# Mutating a minibinder against a thioredoxin-related protein

The target is the thioredoxin-related protein of *Cruoricaptor ignavus*.

Target sequence: MQRSTFFIIQLIFFSVFTFKAQELNPVPQKVFADKAQAHQSKKTIILYFYTDWCSVCRIQKNVLKQSPELVEKLKEKAEFITMNAEAHKEAVTVMGKTYEYIPNGSSGLHELAYEFSAEQQVYPLWVFIDPSTGKWSRYEGLLKTEDLEYILKANP

Starting binder: MTLEEQIELAREDGVRVRETEDGDRPTVYLDPDSDQFSRAKQALLPIAFERGASLVAADFDEQ

Modelled complex:
Amino acid sequence: MQRSTFFIIQLIFFSVFTFKAQELNPVPQKVFADKAQAHQSKKTIILYFYTDWCSVCRIQKNVLKQSPELVEKLKEKAEFITMNAEAHKEAVTVMGKTYEYIPNGSSGLHELAYEFSAEQQVYPLWVFIDPSTGKWSRYEGLLKTEDLEYILKANP
Amino acid sequence: MTLEEQIELAREDGVRVRETEDGDRPTVYLDPDSDQFSRAKQALLPIAFERGASLVAADFDEQ
Repeated sequence: MQRSTFFIIQLIFFSVFTFKAQELNPVPQKVFADKAQAHQSKKTIILYFYTDWCSVCRIQKNVLKQSPELVEKLKEKAEFITMNAEAHKEAVTVMGKTYEYIPNGSSGLHELAYEFSAEQQVYPLWVFIDPSTGKWSRYEGLLKTEDLEYILKANP
Repeated sequence: MTLEEQIELAREDGVRVRETEDGDRPTVYLDPDSDQFSRAKQALLPIAFERGASLVAADFDEQ
């Protein structure tokens, strides 16, 4: 009984600590400090936004978690940023523009997520930015492993 | 191949597709209940990226 209780407490503590220490990928303070650096870059910026209430985002997180080689490839070939759109409080600068968390009562929304959302806030939200031109596109929905691999192949 | 040409191919494959705009950004809704949804999604994703379009997996019956 006590060994099982201690093991359960240890697993819960490890899971909570691991979850909070691994927001899938740490959000960098800056992605290209200014427009000149962004315009010379050939690395696509890939933004992935999720929320705590989004059930499809749980599926998306599991897809990424089960595909560590894909995540490594995303980080290698792109500026890959993952963000909890409603919980990330720190400012982020992307291509010379600084985006901040905007509180609204007991919750809030990060301006970076707001900038690339349609009129409705739909998650999961994937944003693909060409920093050399500033052109960007978005996909609202689940991206499977093969979808992400196909995107990377099309943008070598 | 243009975005519009690829949309037509998706429709020929039986995928329900709605075209609209969000501001001045082309926005393409794909019905995820279509049998060929995954094929259409994979074909459209890189073209939407090149065009700067928005692509949305959404049930059409929720209108």

Every structure and every effect on binding described here comes from computation, and none has been measured.

## Mutant 1: G to E at position 52

Changing G to E at binder position 52 is computed to be favorable. The loop glycine only grazes target K135, W136 and S137, whereas glutamate packs against K135 and hydrogen bonds to the W136 backbone. This added reach seems to outweigh the loss of a backbone hydrogen bond from binder E50 to target K135. The mutant becomes the parent, on which further mutations are built.

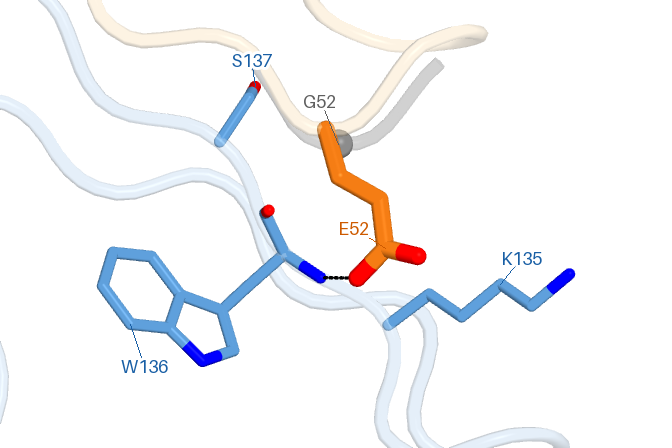
G to E at position 52, with the old residue in gray, the new in orange, and target K135, W136 and S137 in blue. Here and below, any dashes link polar atoms that lie close in one sampled model; a bond that most other predictions lack is treated as absent in the text.

## Mutant 2: L to F at position 55

L to F at position 55 is computed to be strongly unfavorable, so the parent stays. Both residues rest on target Y139 and form backbone hydrogen bonds with target R138 and E140. These unchanged contacts do not explain the penalty.

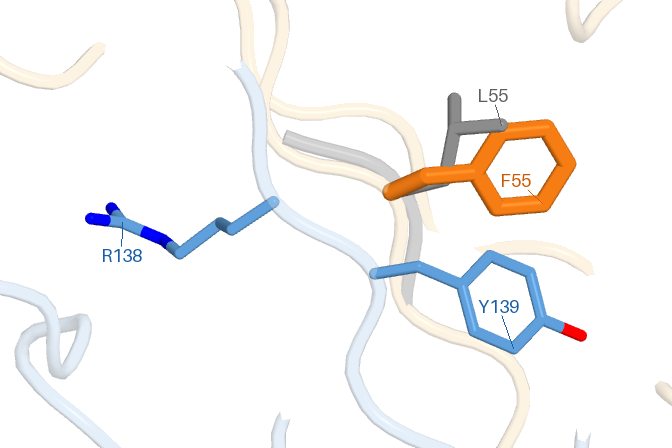
L to F at position 55, beside target R138 and Y139.

## Mutant 3: Q to G at position 6

The computed effect of Q to G at position 6 is favorable, and the mutation is carried forward. Neither residue at this first-helix site holds a steady target contact, so the benefit is presumably indirect. Binder D24 replaces D22 in a salt bridge with target R138. Binder Q42 and F49 gain packing on target Y150 and S137, respectively, while binder E52 stops packing on target W136.

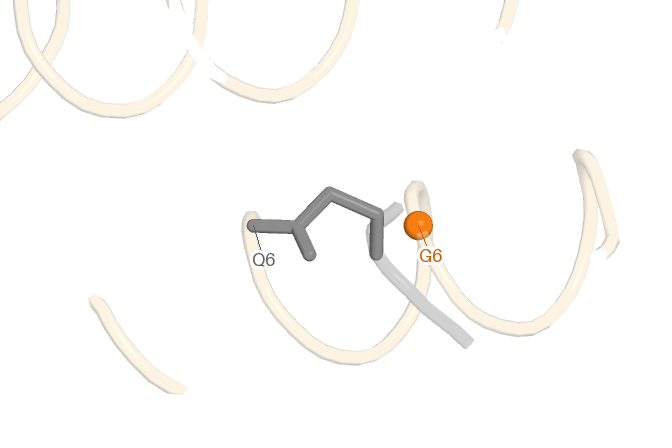
Q to G at position 6, with no target residue near enough to draw.

## Mutant 4: E to G at position 52

Reverting E to G at position 52 is computed to be strongly unfavorable. Packing on target K135 and the hydrogen bond to the target W136 backbone both disappear. Other contacts shift too, but the reversal supports a direct contribution from glutamate, which the parent keeps.

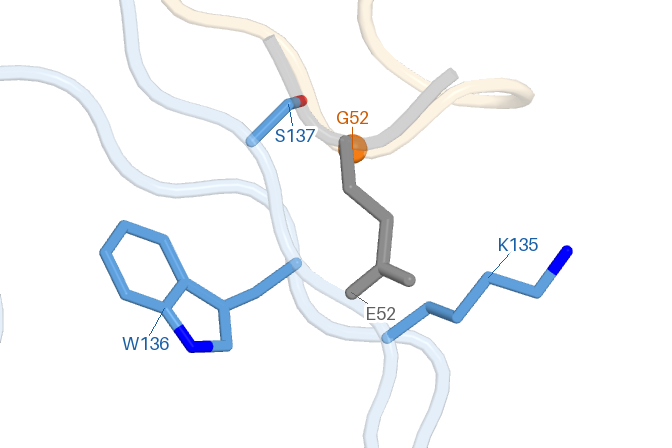
E to G at position 52, near target K135, W136 and S137.

## Mutant 5: F to Y at position 49

F to Y at position 49 is computed to be favorable and gives the new parent. In the second helix, phenylalanine lies against target F128, I129, D130 and S137; tyrosine retains only F128 and S137. A hydroxyl-bearing ring may suit this partly polar surface, though the contacts alone do not account for the gain.

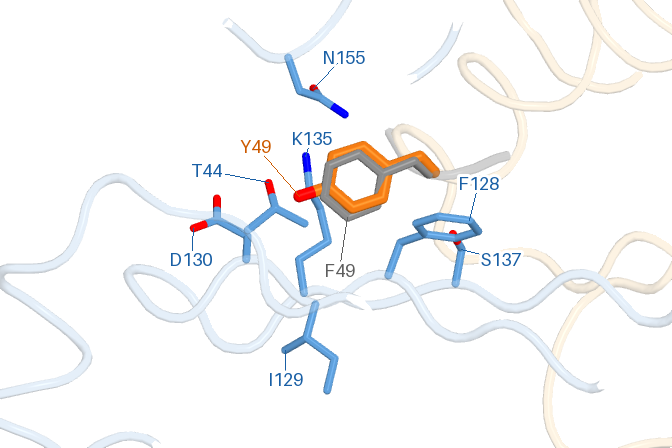
F to Y at position 49, among target residues including F128, I129, D130 and S137.

## Mutant 6: L to Q at position 55

Replacing L with Q at position 55 is computed to be strongly unfavorable, and leucine stays. The mutant cannot be placed reliably on the target. A polar amide is probably a poor substitute for leucine's hydrophobic packing against target Y139.

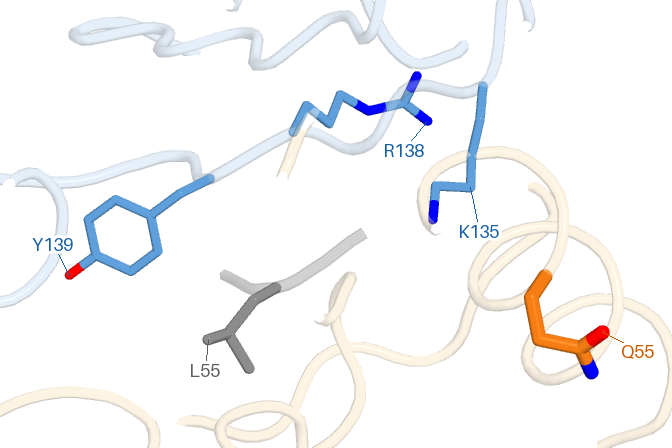
L to Q at position 55, laid onto the parent's pose beside target K135, R138 and Y139.

## Mutant 7: E to D at position 52

E to D at position 52 is computed to be strongly unfavorable and is dropped. Aspartate still touches target K135 and bonds to the W136 backbone. However, target R138 trades binder D24 for D22, which also comes near the like-charged target E119, and binder K41 loses its hydrogen bond to the target L142 backbone. The shorter side chain may preserve its contacts only by shifting the binder.

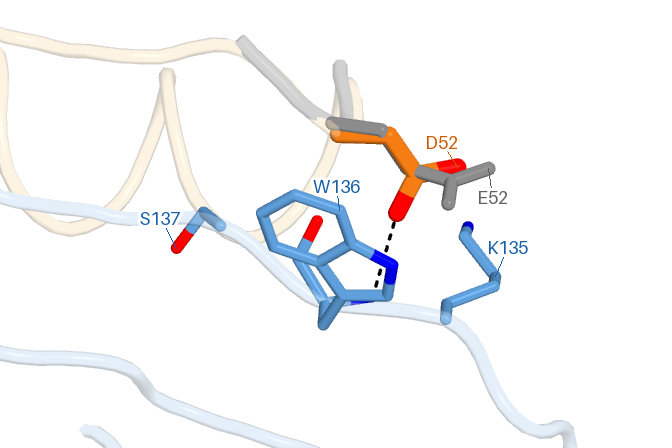
E to D at position 52, alongside target K135, W136 and S137.

## Mutant 8: S to D at position 54

The mutation of S to D at position 54 is computed to be unfavorable, so serine remains. This strand residue packs against and hydrogen bonds to target R138. Aspartate adds a salt bridge, but R138 loses its bridge to binder D24 and its backbone bond to binder A53. The new charge appears to compete for an arginine that is already engaged.

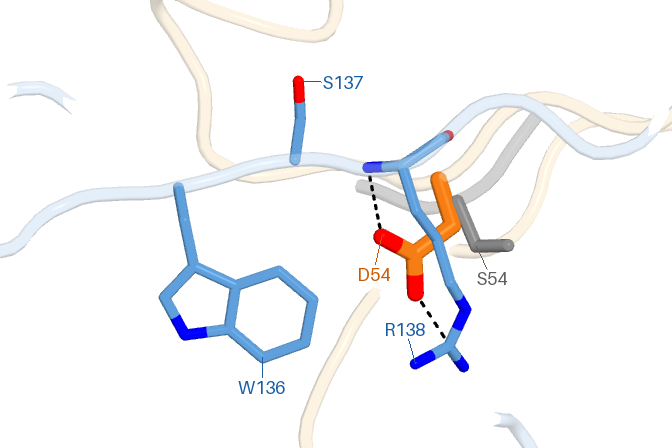
S to D at position 54, with target W136, S137 and R138.

## Mutant 9: L to H at position 55

L to H at position 55 is computed to be strongly unfavorable, leaving the parent unchanged. No dependable model of the complex emerges. Histidine's rigid, polar ring plausibly fits poorly where leucine meets target Y139.

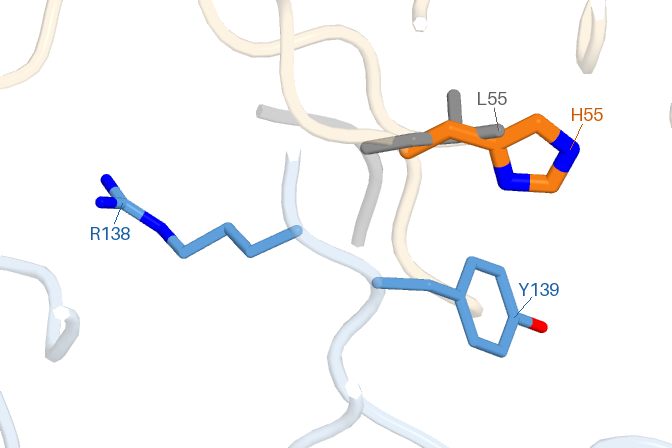
L to H at position 55, next to target R138 and Y139.

## Mutant 10: L to F at position 55

On the current parent, L to F at position 55 is again computed to be strongly unfavorable and is discarded. This time the binder's placement is uncertain as well. Since phenylalanine fails alongside glutamine and histidine, the site by target Y139 seems to require leucine's shape as well as its hydrophobicity.

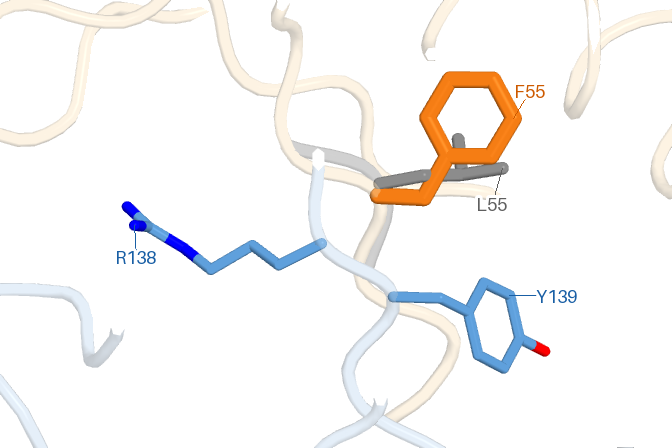
L to F at position 55, shown with target R138 and Y139.

## Mutant 11: A to L at position 57

Changing A to L at position 57 is computed to be strongly unfavorable, so alanine is retained. The strand's backbone bond to target E140 survives, but target R138 switches from binder D24 to D22, and binder K41 releases target L142. Leucine gains no contact of its own, and its bulk may nudge the binder out of position.

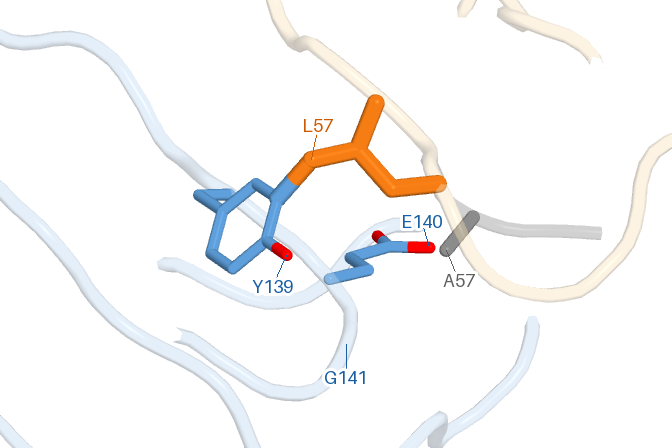
A to L at position 57, near target Y139, E140 and G141.

## Mutant 12: D to P at position 24

D to P at position 24 is computed to be unfavorable and is not kept. The loop aspartate forms a salt bridge with target R138, while proline makes no lasting contact; binder K41 also loses its bond to target L142. The missing charge is a likely cause, though proline may also distort the loop.

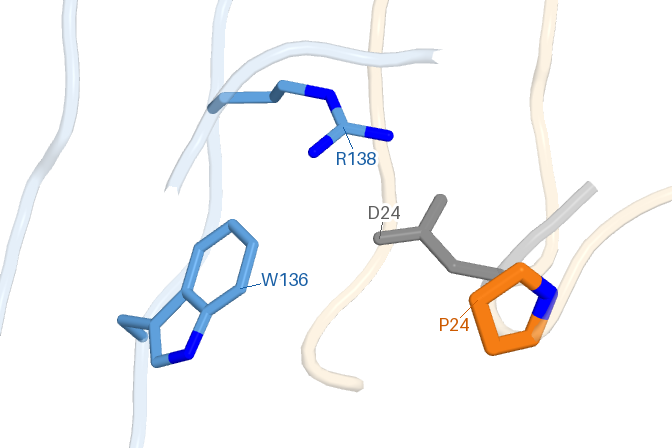
D to P at position 24, beside target W136 and R138.

## Mutant 13: A to L at position 53

For A to L at position 53, the computed effect is unfavorable, and the parent stands. Either residue bonds to target R138 through the backbone alone. Binder E52 and A57 gain packing, but binder Q42 leaves target Y150, suggesting that extra bulk in this loop alters how the binder sits.

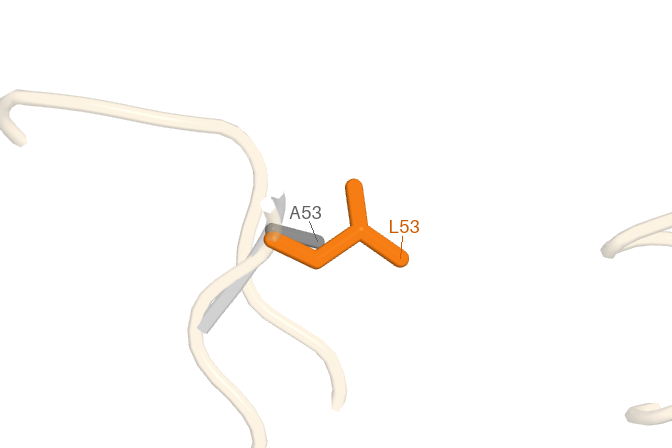
A to L at position 53, with no target residue within drawing range.

## Mutant 14: Y to I at position 49

Y to I at position 49 is computed to be strongly unfavorable, so tyrosine stays. Isoleucine touches target F128 but misses S137, which both tyrosine and phenylalanine can reach. A flat aromatic ring probably spans this patch better than a short, branched side chain.

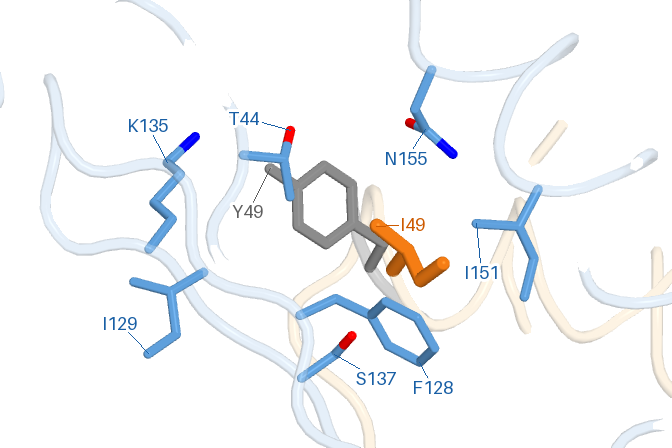
Y to I at position 49, among target residues including F128, S137 and I151.

## Mutant 15: Q to E at position 42

Mutating Q to E at position 42 is computed to be strongly unfavorable, and the mutant is set aside. From the second helix, glutamine hydrogen bonds to target D147 and packs on target Y150. Glutamate loses both contacts and puts a negative charge near D147, likely replacing attraction with repulsion.

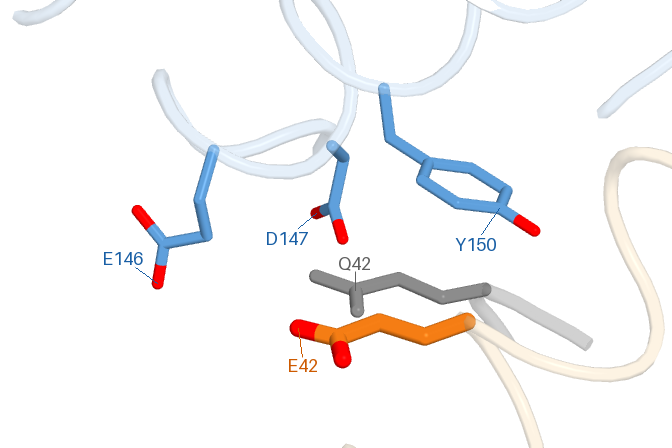
Q to E at position 42, with target E146, D147 and Y150.

## Mutant 16: A to M at position 53

A to M at position 53 is computed to be strongly unfavorable, so alanine remains. As with leucine, the backbone bond to target R138 persists while binder Q42 loses its packing on target Y150. Both results suggest that this position prefers a small side chain.

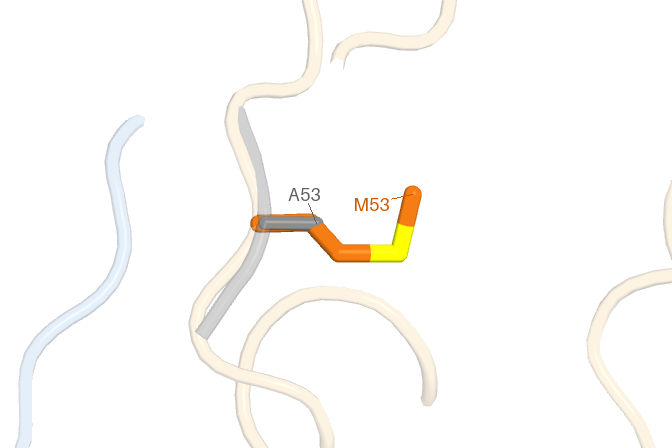
A to M at position 53, with no target residue close enough to show.

## Mutant 17: I to A at position 7

I to A at position 7 is computed to be favorable, and this mutant becomes the parent. Neither residue steadily touches the target from the first helix, and no contacts change elsewhere, leaving the gain unexplained.

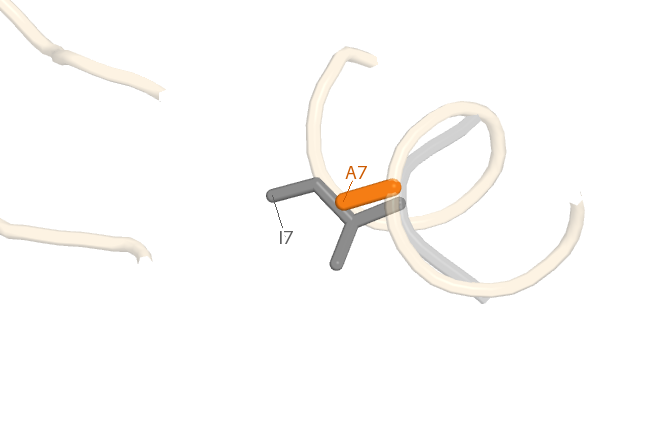
I to A at position 7, too far from the target for any of its residues to be drawn.

## Mutant 18: Q to G at position 36

Q to G at position 36 is computed to be roughly neutral and is not adopted. This loop site has no steady target contact with either residue. Binder K41 loses its bond to the target L142 backbone, so that loss alone probably does not explain the earlier penalties.

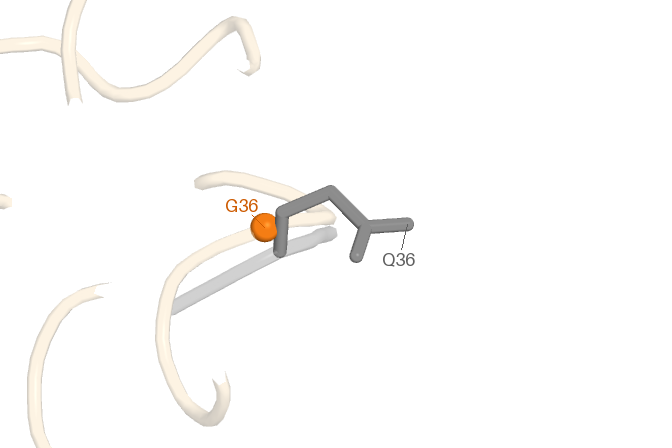
Q to G at position 36, with no target residue near enough to appear.

## The final design and what the predictions favor

The best design is mutant 17: MTLEEGAELAREDGVRVRETEDGDRPTVYLDPDSDQFSRAKQALLPIAYEREASLVAADFDEQ

It combines G to E at position 52, Q to G at position 6, F to Y at position 49 and I to A at position 7. Its predicted binding is far better than that of the starting binder.

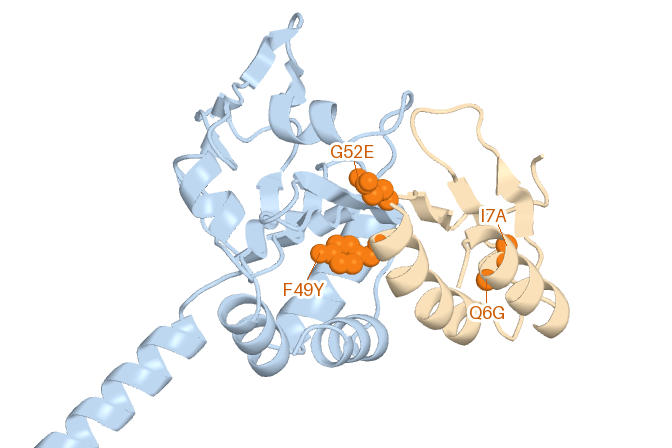
The final complex, with the target in pale blue, the binder in pale orange, and side chains that differ from the start as orange spheres.

The predictions favor a binder whose positions 53, 55 and 57 pair backbone to backbone with the target strand at R138 and E140. Along this stretch they prefer small alanines at 53 and 57, serine at 54, and leucine at 55 against target Y139. In the binder's loops, they favor glutamate at 52 to reach target K135 and W136, and aspartate at 24 opposite target R138.

In the binder's second helix, they favor an aromatic ring at 49, preferably tyrosine, over target F128 and S137, and a neutral hydrogen bond donor at 42 facing target D147. Binder K41, L45 and P46 also line the modelled interface but remain untested.

The changes to avoid, by these predictions, are added bulk at binder positions 53 or 57, polar or aromatic replacements at 55, shorter side chains at 49 or 52, proline at 24, and negative charge at 42 or 54.